# Design review: a nanobody against SigZ

The target is the RNA polymerase sigma factor SigZ from *Cesiribacter andamanensis*, possibly a single domain of it.

Target sequence: MPPEQRLAVCLAEMLQLLPEGDRLPLQWADLEGLPQEEVARRLNMSLSGAKSRIQRARIKLRQQLEECCTVALDSGGKITDYYPKKGC

Starting nanobody, numbered sequentially along the chain: QVKLQESGGGLVQPGESLTLSCAVSVRFFIIAPMGWYRQAPGKQREMVASIGEGGDTYYLDSVKGRFTVSRDNTKNTVKLQMNSLKPEDTAIYYCNAVVFEGGSFERYWGQGTQVTVSS

Folding the sequences together gives this model.
């Protein structure tokens, strides 16, 4: 399986594991490309609150990937490949 | 490295149509939303249209019904069909893509293409 397909599998699995309160803002902002003002409207919160929620969701997604996928890193610490771990 | 290459801008008369196109060049990636922003002189950049990997679309209210965004996931290309153009649509139009790489979503921009609707 090519690395980009393995990345797609890991991303899909980790998104499903996020609580709805983190997953929905992330899906709207980063997968569907809605403006942050629209995300704020959907969450019934201020623009700054929505920005913070999205930022925290991104951090949680990164943490989930690091915990539940074996990752390969380059010399700068950038993740270059993903393998799902069993038991997550 | 991610590269965005835009085409299709120009000068037109009110009521005419233009099609903008943008190709996204990436490696080791998931391309999430693709879309178009615009910036008129003295104004902030605003989203015009966005289309997700699965085909969900979002439009700025003032262009809804006139503009259509589409994408070809096999060519990583996004297009904006702009019909019934008005002088207020005059702006630099920027291609945009969000790419998942290195564990995060990163936003990339094209160089911009000028669209001018004369009055």
């Amino acid at each position: 399986m090519p690395p980009e397909q393995r990345l797609a599998v890991c991303l899909a699995e980790m998104l499903q594991l996020l609580p709805e309160g983190d997953r929905l803002p992330l899906q709207w902002a980063d997968l569907e490309g809605l403006p942050q003002e629209e995300v704020a409207r959907r969450l019934n919160m201020s623009l700054s609150g929505a920005k913070s929620r999205i930022q925290r969701a991104r951090i949680k997604l990164r943490q989930q990937l690091e915990e539940c996928c074996t990752v390969a890193l380059d010399s700068g610490g950038k993740i270059t490949d993903y393998y799902p771990k069993k038991g997550c | 490295q991610v590269k965005l290459q835009e085409s299709g801008g120009g000068l037109v008369q009110p009521g005419e149509s233009l099609t903008l196109s943008c190709a996204v060049s990436v490696r080791f990636f998931i391309i999430a939303p693709m879309g178009w922003y615009r910036q008129a002189p003295g104004k902030q950049r605003e989203m015009v249209a966005s289309i997700g990997e699965g085909g969900d679309t979002y439009y700025l209210d003032s262009v809804k019904g006139r503009f259509t965004v589409s994408r070809d996931n096999t060519k990583n290309t996004v297009k904006l069909q702009m019909n019934s153009l008005k002088p207020e649509d005059t702006a630099i139009y920027y291609c945009n893509a969000v790419v998942f790489e290195g564990g995060s979503f990163e936003r990339y921009w094209g160089q911009g293409t000028q669209v001018t609707v004369s009055s």

All structures and binding effects described here are computed, and none has been measured.

## 1. F100L and F105G

Introducing F100L and F105G into the binder sharply lowers its predicted affinity for the target. Both CDR3 phenylalanines lie against helical leucines in the starting design: F100 meets target L7, L11, L61 and L65, while F105 meets L11, L26, D30, L31 and L61. The variant cannot be placed reliably on the target. Shrinking one side chain and removing the other probably leaves this hydrophobic surface poorly covered. The starting nanobody remains the working design.

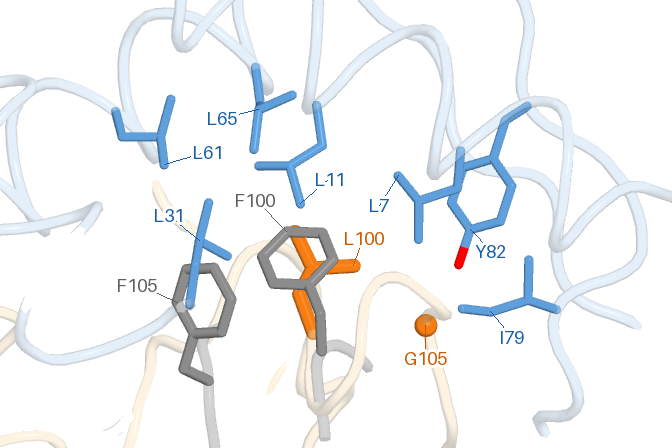
F100L and F105G near target L7, L11, L31, L61 and L65, with old side chains in gray, new ones in orange and target residues in blue. Each close-up shows one of several predicted models, with close polar atoms joined by dashes; the discussion ignores those that don't recur across predictions.

## 2. G103F

For G103F, the model expects binding to rise greatly. The CDR3 glycine offers only a backbone hydrogen bond to target Y82. Phenylalanine instead lies against target L7, L65, E66, C69, V71 and Y82, where helices meet strands. Binder F28 gains a backbone hydrogen bond to target Y82, while binder F105 loses touch with target L11. The ring appears to fill a largely hydrophobic site that glycine leaves empty. This variant becomes the working design.

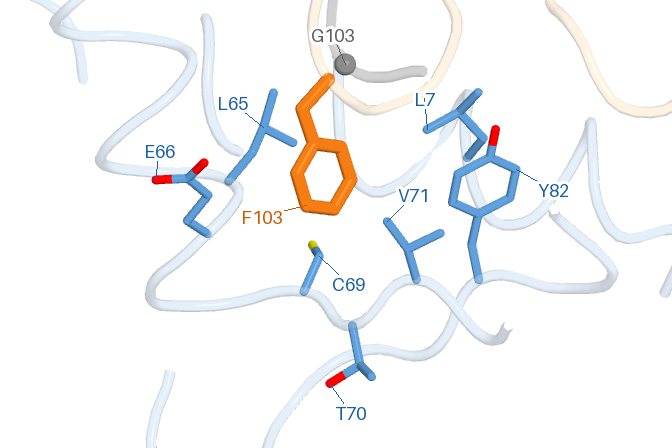
G103F among target L7, L65, E66, C69, V71 and Y82.

## 3. S50T and F100T

With S50T and F100T, the binder may well bind the target far less avidly. In the working design, S50 in CDR2 hydrogen bonds to the backbone of target E32 and G33, and F100 covers target L7, L11 and L65. The variant has no dependable pose. Threonine keeps a hydroxyl at 50 but is a small, polar substitute for the ring at 100, which makes F100T the likelier culprit. Neither replacement is kept.

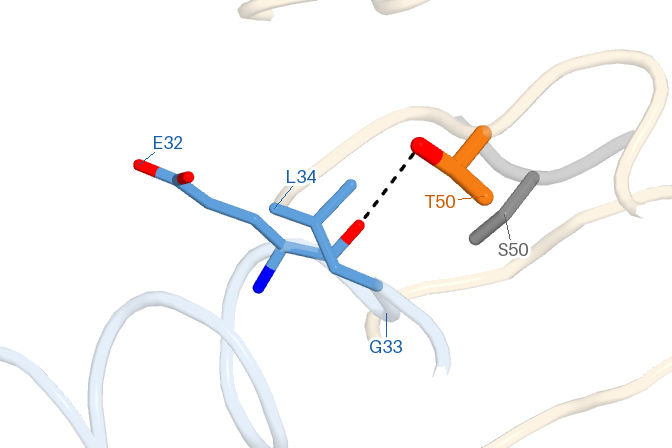
S50T beside target E32, G33 and L34.

## 4. F28I, I30K, S50D and I51F

As far as binding the target goes, the combination of F28I, I30K, S50D and I51F is predicted to be highly detrimental. In CDR1, F28 touches target P3 and I30 rests against target L7 and A8, while I51 in CDR2 only grazes target E32. No trustworthy pose emerges. Lysine brings charge to a nonpolar contact, and aspartate at 50 brings a negative charge near target E32. Either could be costly, and the set is dropped.

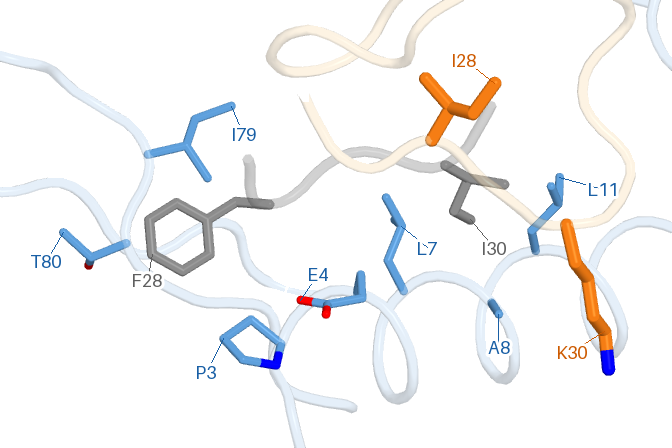
F28I and I30K near target P3, E4, L7 and A8, with the variant laid onto the earlier design's pose.

## 5. A32P

Introducing A32P into the binder greatly lowers its predicted affinity. The CDR1 alanine touches target L31, and with proline the model cannot settle on a pose. The contacts do not explain so large an effect. One possibility is that a proline directly before binder P33 constrains the loop too tightly. The working design keeps A32.

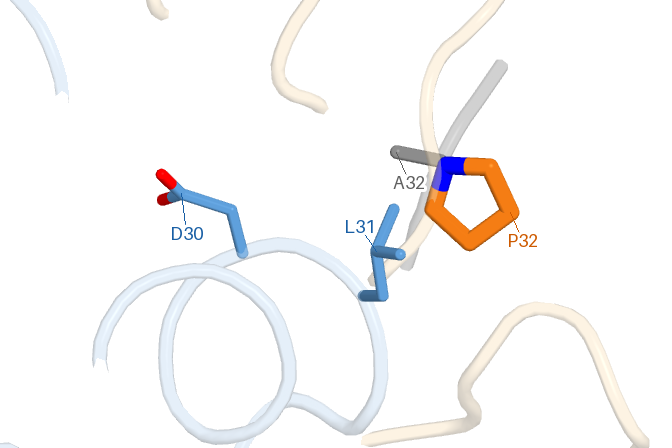
A32P next to target D30 and L31.

## 6. A32P, E53L, Y58I and F103G

For A32P, E53L, Y58I and F103G together, the model expects binding to fall steeply. The variant has no reliable placement. It repeats the adjacent prolines, removes the F103 ring and replaces the CDR2 tyrosine that lies against target L34, P35 and E38. Binder E53 only brushes target L31. A32P and glycine at 103 have each fared poorly already, so little is learned about the other two replacements, and none is retained.

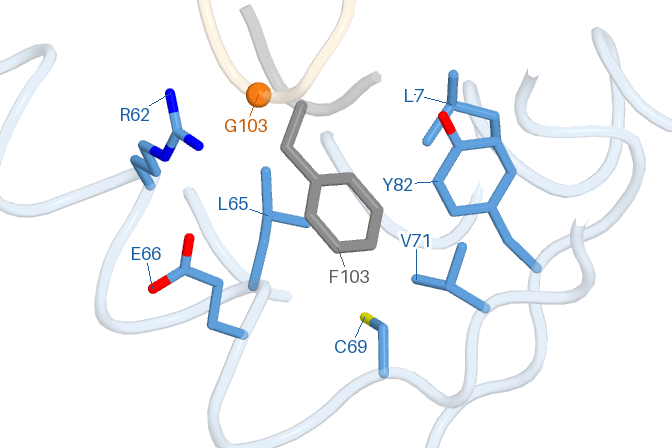
F103G among target L7, R62, L65, E66, C69, V71 and Y82.

## 7. Y58I

With Y58I, the binder may well bind the target less avidly. Isoleucine keeps the contact with target L34 and picks up E32, but no longer reaches P35 or E38. Binder S50 also loses its hydrogen bond to the backbone of target G33. The long, flat tyrosine seems to cover this target loop better than a branched side chain does, and it stays.

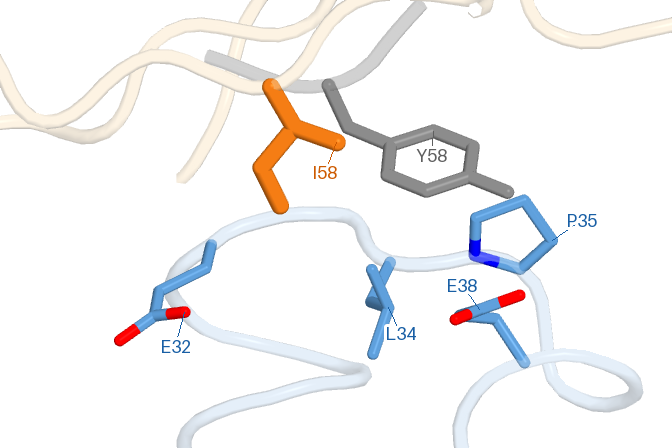
Y58I beside target E32, L34, P35 and E38.

## 8. Y58V

As far as binding the target goes, Y58V is predicted to be strongly detrimental. Isoleucine still gives a defined complex, but the shorter valine does not. The trend from tyrosine through isoleucine to valine suggests that reach toward target L34 and P35 matters, and that hydrophobicity alone is not enough. The working design is unchanged.

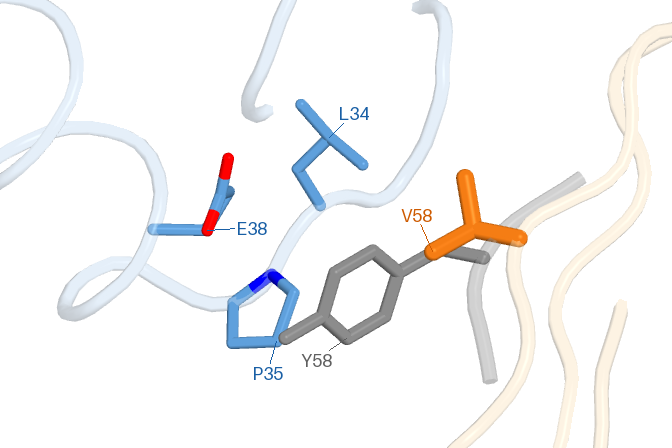
Y58V beside target L34, P35 and E38.

## 9. P33R and D56H

Introducing P33R and D56H into the binder lowers its predicted affinity. Binder P33 nestles against target D30, L31, E32 and G33. Arginine keeps only G33 and adds a hydrogen bond to the backbone of target A29. Histidine at 56 in CDR2 still touches target E32, without the aspartate's like charge.

Elsewhere, binder A32 loses target L31, S50 loses its bond to target E32, and Y58 loses target E38. A looser fit, perhaps forced by the bulky arginine, seems to outweigh any relief of repulsion. Both replacements are dropped.

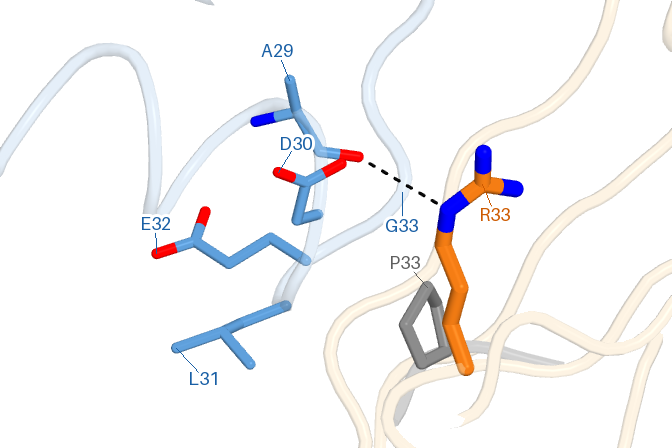
P33R along target A29, D30, L31, E32 and G33.

## 10. G52S and Y58S

For G52S and Y58S, the model expects binding to fall sharply. Binder G52 only skims target L31 and E32, and neither new serine holds a steady contact. Binder S50 comes away from target G33, and F28 loses its backbone bond to target Y82. This fits the cost of shortening residue 58, though G52S may contribute. The pair is not kept.

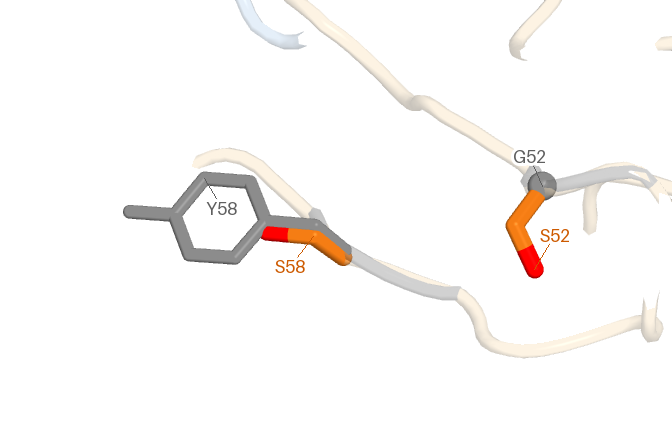
Y58S and G52S, with the old binder laid onto the new pose and no target residue close enough to be drawn.

## 11. Y58M, G102N, F103N and S104T

With Y58M, G102N, F103N and S104T, the binder may well bind far less avidly. Its position on the target becomes uncertain. Binder G102 and S104 make only glancing contacts near target R62, so the obvious losses are the rings at 58 and 103. A small, polar asparagine is probably a poor match for target L7, L65 and V71, although its effect is not isolated. The working design stands.

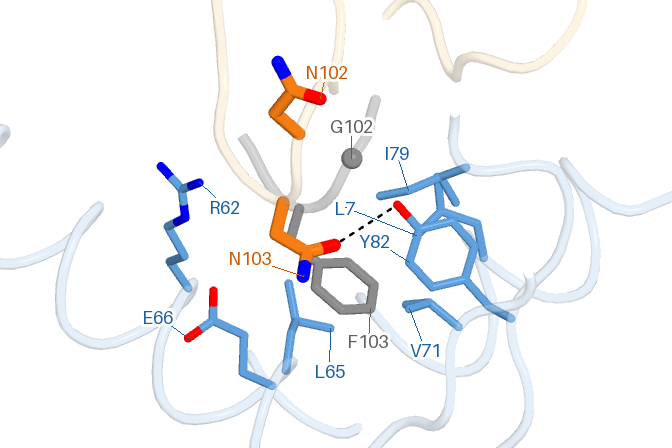
F103N and G102N near target L7, R62, L65, V71, I79 and Y82.

## 12. F29M and G102D

As far as binding the target goes, the pairing of F29M and G102D is predicted to be beneficial. Residue 29 in CDR1 stays marginal: phenylalanine brushes target E4, I79 and Y82, and methionine brushes only E4. Where glycine at 102 makes slight contact, aspartate rests against target I79 and forms backbone hydrogen bonds to target R62 and Y82. A better seated CDR3 is a plausible reason, but the two replacements are not tested apart. Both enter the working design.

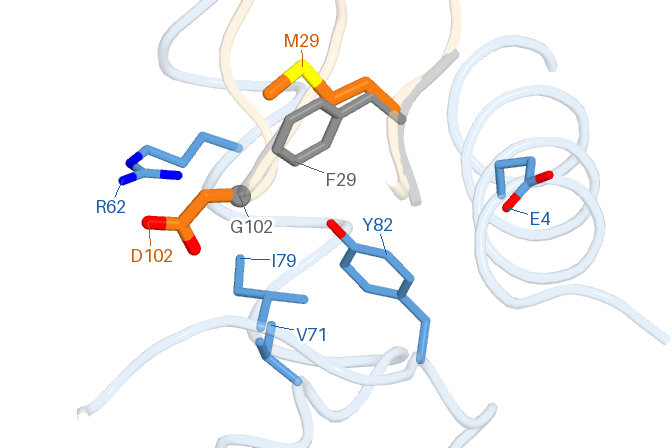
G102D and F29M near target E4, R62, V71, I79 and Y82.

## 13. E53S and S104E

Introducing E53S and S104E into the binder leaves its predicted affinity about the same. Residue 53 only grazes target L31, before and after. Glutamate at 104 turns a faint contact with target R62 into close packing and a salt bridge. The cost of shedding water may offset that attraction, or E53S may mask a gain. Neither is carried forward.

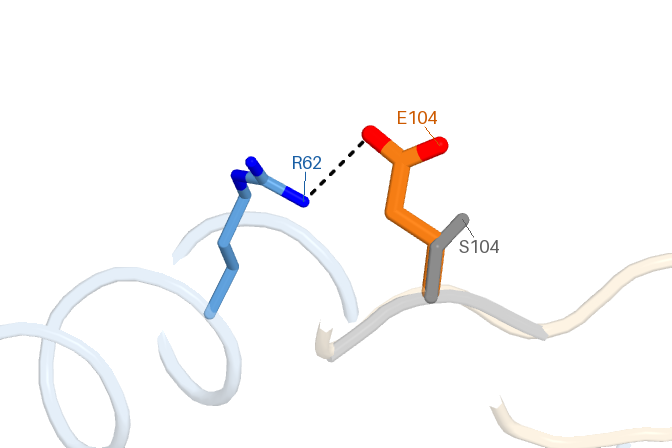
S104E beside target R62.

## 14. A32P, P33A, E101R and S104E

For A32P, P33A, E101R and S104E together, the model expects binding to rise. Proline at 32 keeps the contact with target L31, while alanine at 33 touches only target E32. Arginine at 101 lies against target I79, which the glutamate merely brushes, and E104 again forms a salt bridge with target R62.

CDR1 also engages more fully: F28 gains target I79 and a backbone bond to E4, and I30 gains target E4. In exchange, binder S50 loses target G33 and Y58 loses target P35. A32P is tolerated here, perhaps because P33A avoids consecutive prolines. No single replacement can take the credit, and all four join the working design.

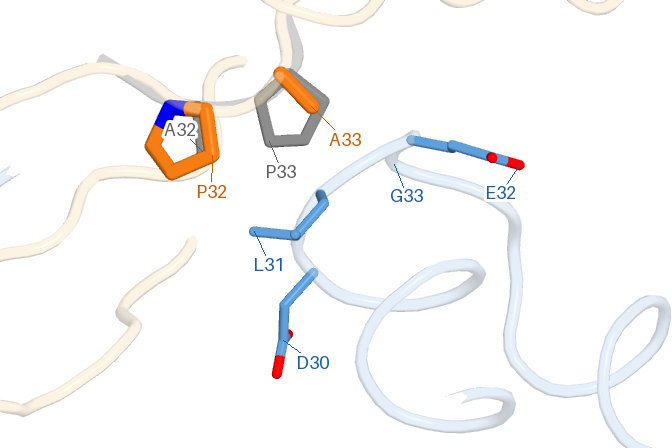
P33A and A32P beside target D30, L31, E32 and G33.

## 15. I30L, Y58I, F103G and E104D

With I30L, Y58I, F103G and E104D, the binder may well bind much less avidly. The model finds no convincing pose. I30L reshapes the contact with target E4, L7 and A8, and E104D shortens the acid that reaches target R62. These are mild changes beside removing the rings at 103 and 58, which probably accounts for most of the loss. The variant is set aside.

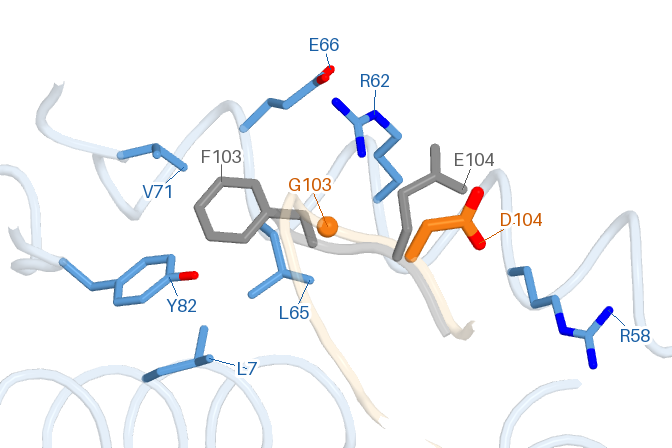
F103G and E104D near target L7, R62, L65, V71 and Y82, with the variant laid onto the earlier design's pose.

## 16. F28S, A33F, Y58F and F100W

As far as binding the target goes, the combination of F28S, A33F, Y58F and F100W is predicted to be very detrimental. The binder shifts on the target. Serine at 28 gives up target P3, I79 and T80 and the backbone bonds to E4 and Y82, keeping only a faint touch on E4. Tryptophan at 100 retains target L7, L11 and L65, and phenylalanine at 33 adds target L31.

Phenylalanine at 58, however, makes no steady contact. Binder framework residue M47 leaves target L34 and P35, and S50 loses its bond to target E32. A new bond from binder R107 to the backbone of target D30 does not appear to compensate. The shift prevents blaming any one replacement, and none is kept.

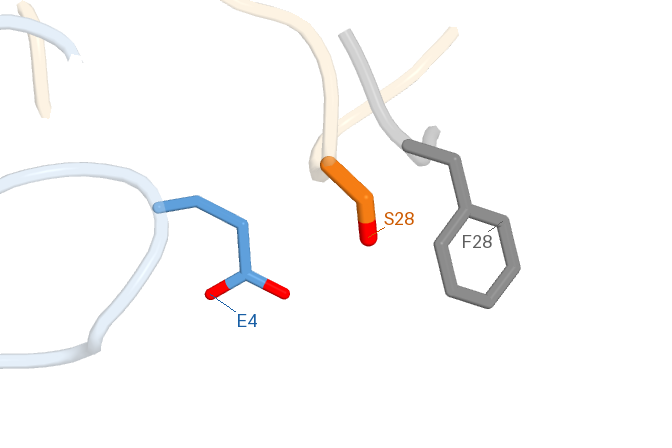
F28S near target E4, with the old binder laid onto the new pose.

## 17. R101E and F103G

Introducing R101E and F103G into the binder greatly lowers its predicted affinity. Glutamate at 101 trades target I79 for a salt bridge with target K78. Glycine at 103 gives up the ring's broad contact for a backbone bond to target Y82. Binder D102 and R107 gain hydrogen bonds to the backbone of target I79 and L34, respectively, but F28 loses target I79, T80 and its bond to E4. The added polar contacts seem unable to replace the buried phenylalanine. The working design stays.

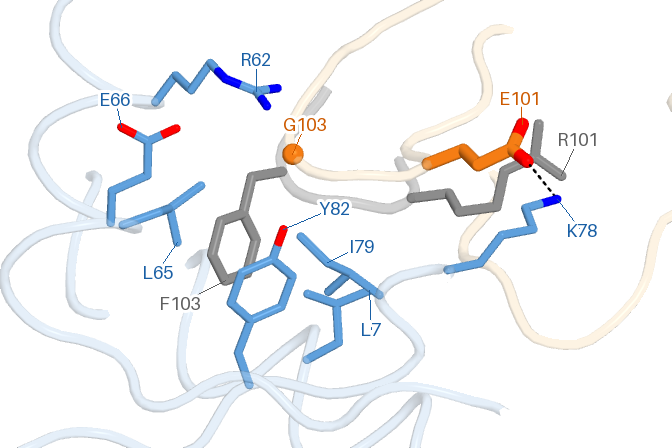
F103G and R101E near target L7, L65, K78, I79 and Y82.

## 18. A33M, Y58N, F105Y and R107T

For A33M, Y58N, F105Y and R107T, the model expects binding to fall markedly. No reliable pose is found. Tyrosine at 105 would bring a hydroxyl to a site lined by target L11, L31 and L61. Threonine at 107 is probably too short for the arginine's hydrogen bonds to the backbone of target A29 and G33. The variant also adds bulk beside target E32 and removes the ring against target L34. Any of these could contribute, and the set is dropped.

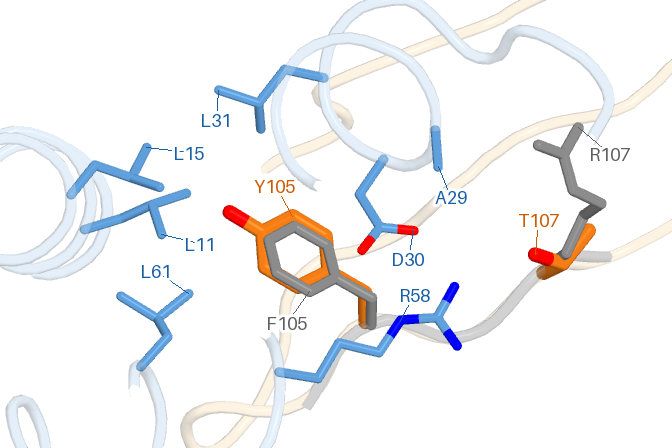
F105Y and R107T near target L11, A29, D30, L31 and L61, with the variant laid onto the earlier design's pose.

## The final design

The best design is variant 14, which carries F29M, A32P, P33A, E101R, G102D, F103 in place of G103, and S104E. It is predicted to bind far better than the starting nanobody, with a confidently modelled interface.

Final sequence: QVKLQESGGGLVQPGESLTLSCAVSVRFMIIPAMGWYRQAPGKQREMVASIGEGGDTYYLDSVKGRFTVSRDNTKNTVKLQMNSLKPEDTAIYYCNAVVFRDFEFERYWGQGTQVTVSS

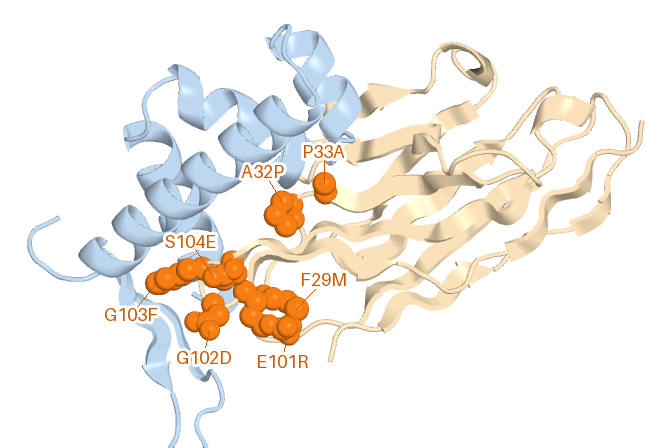
The final complex, with the target in pale blue, the binder in pale orange and side chains that differ from the start as orange spheres.

## What the predictions favor against SigZ

Above all, the predictions favor large hydrophobic side chains in CDR3. The clearest case is binder F103, set among target L7, L65, C69, V71 and Y82. Binder F100 and F105 cover the neighboring target leucines, though their replacements are only tested in combination. Between these rings, the favored design has R101 and D102 against target I79 and E104 paired with target R62.

Around this core, the predictions favor keeping binder F28 against target P3, I79 and T80, and a nonpolar I30 against target L7 and A8. Compact residues at binder 32 and 33 suit target L31 and E32. Binder M47 and Y58 hold target L34, with tyrosine preferred to isoleucine or valine, while S50 and R107 supply hydrogen bonds to the nearby target backbone.

The changes to avoid are shrinking the aromatic residues or swapping them for small polar ones, placing prolines at both 32 and 33, and probably adding bulk at 33. In these predictions, a new salt bridge or hydrogen bond does not make up for lost hydrophobic packing.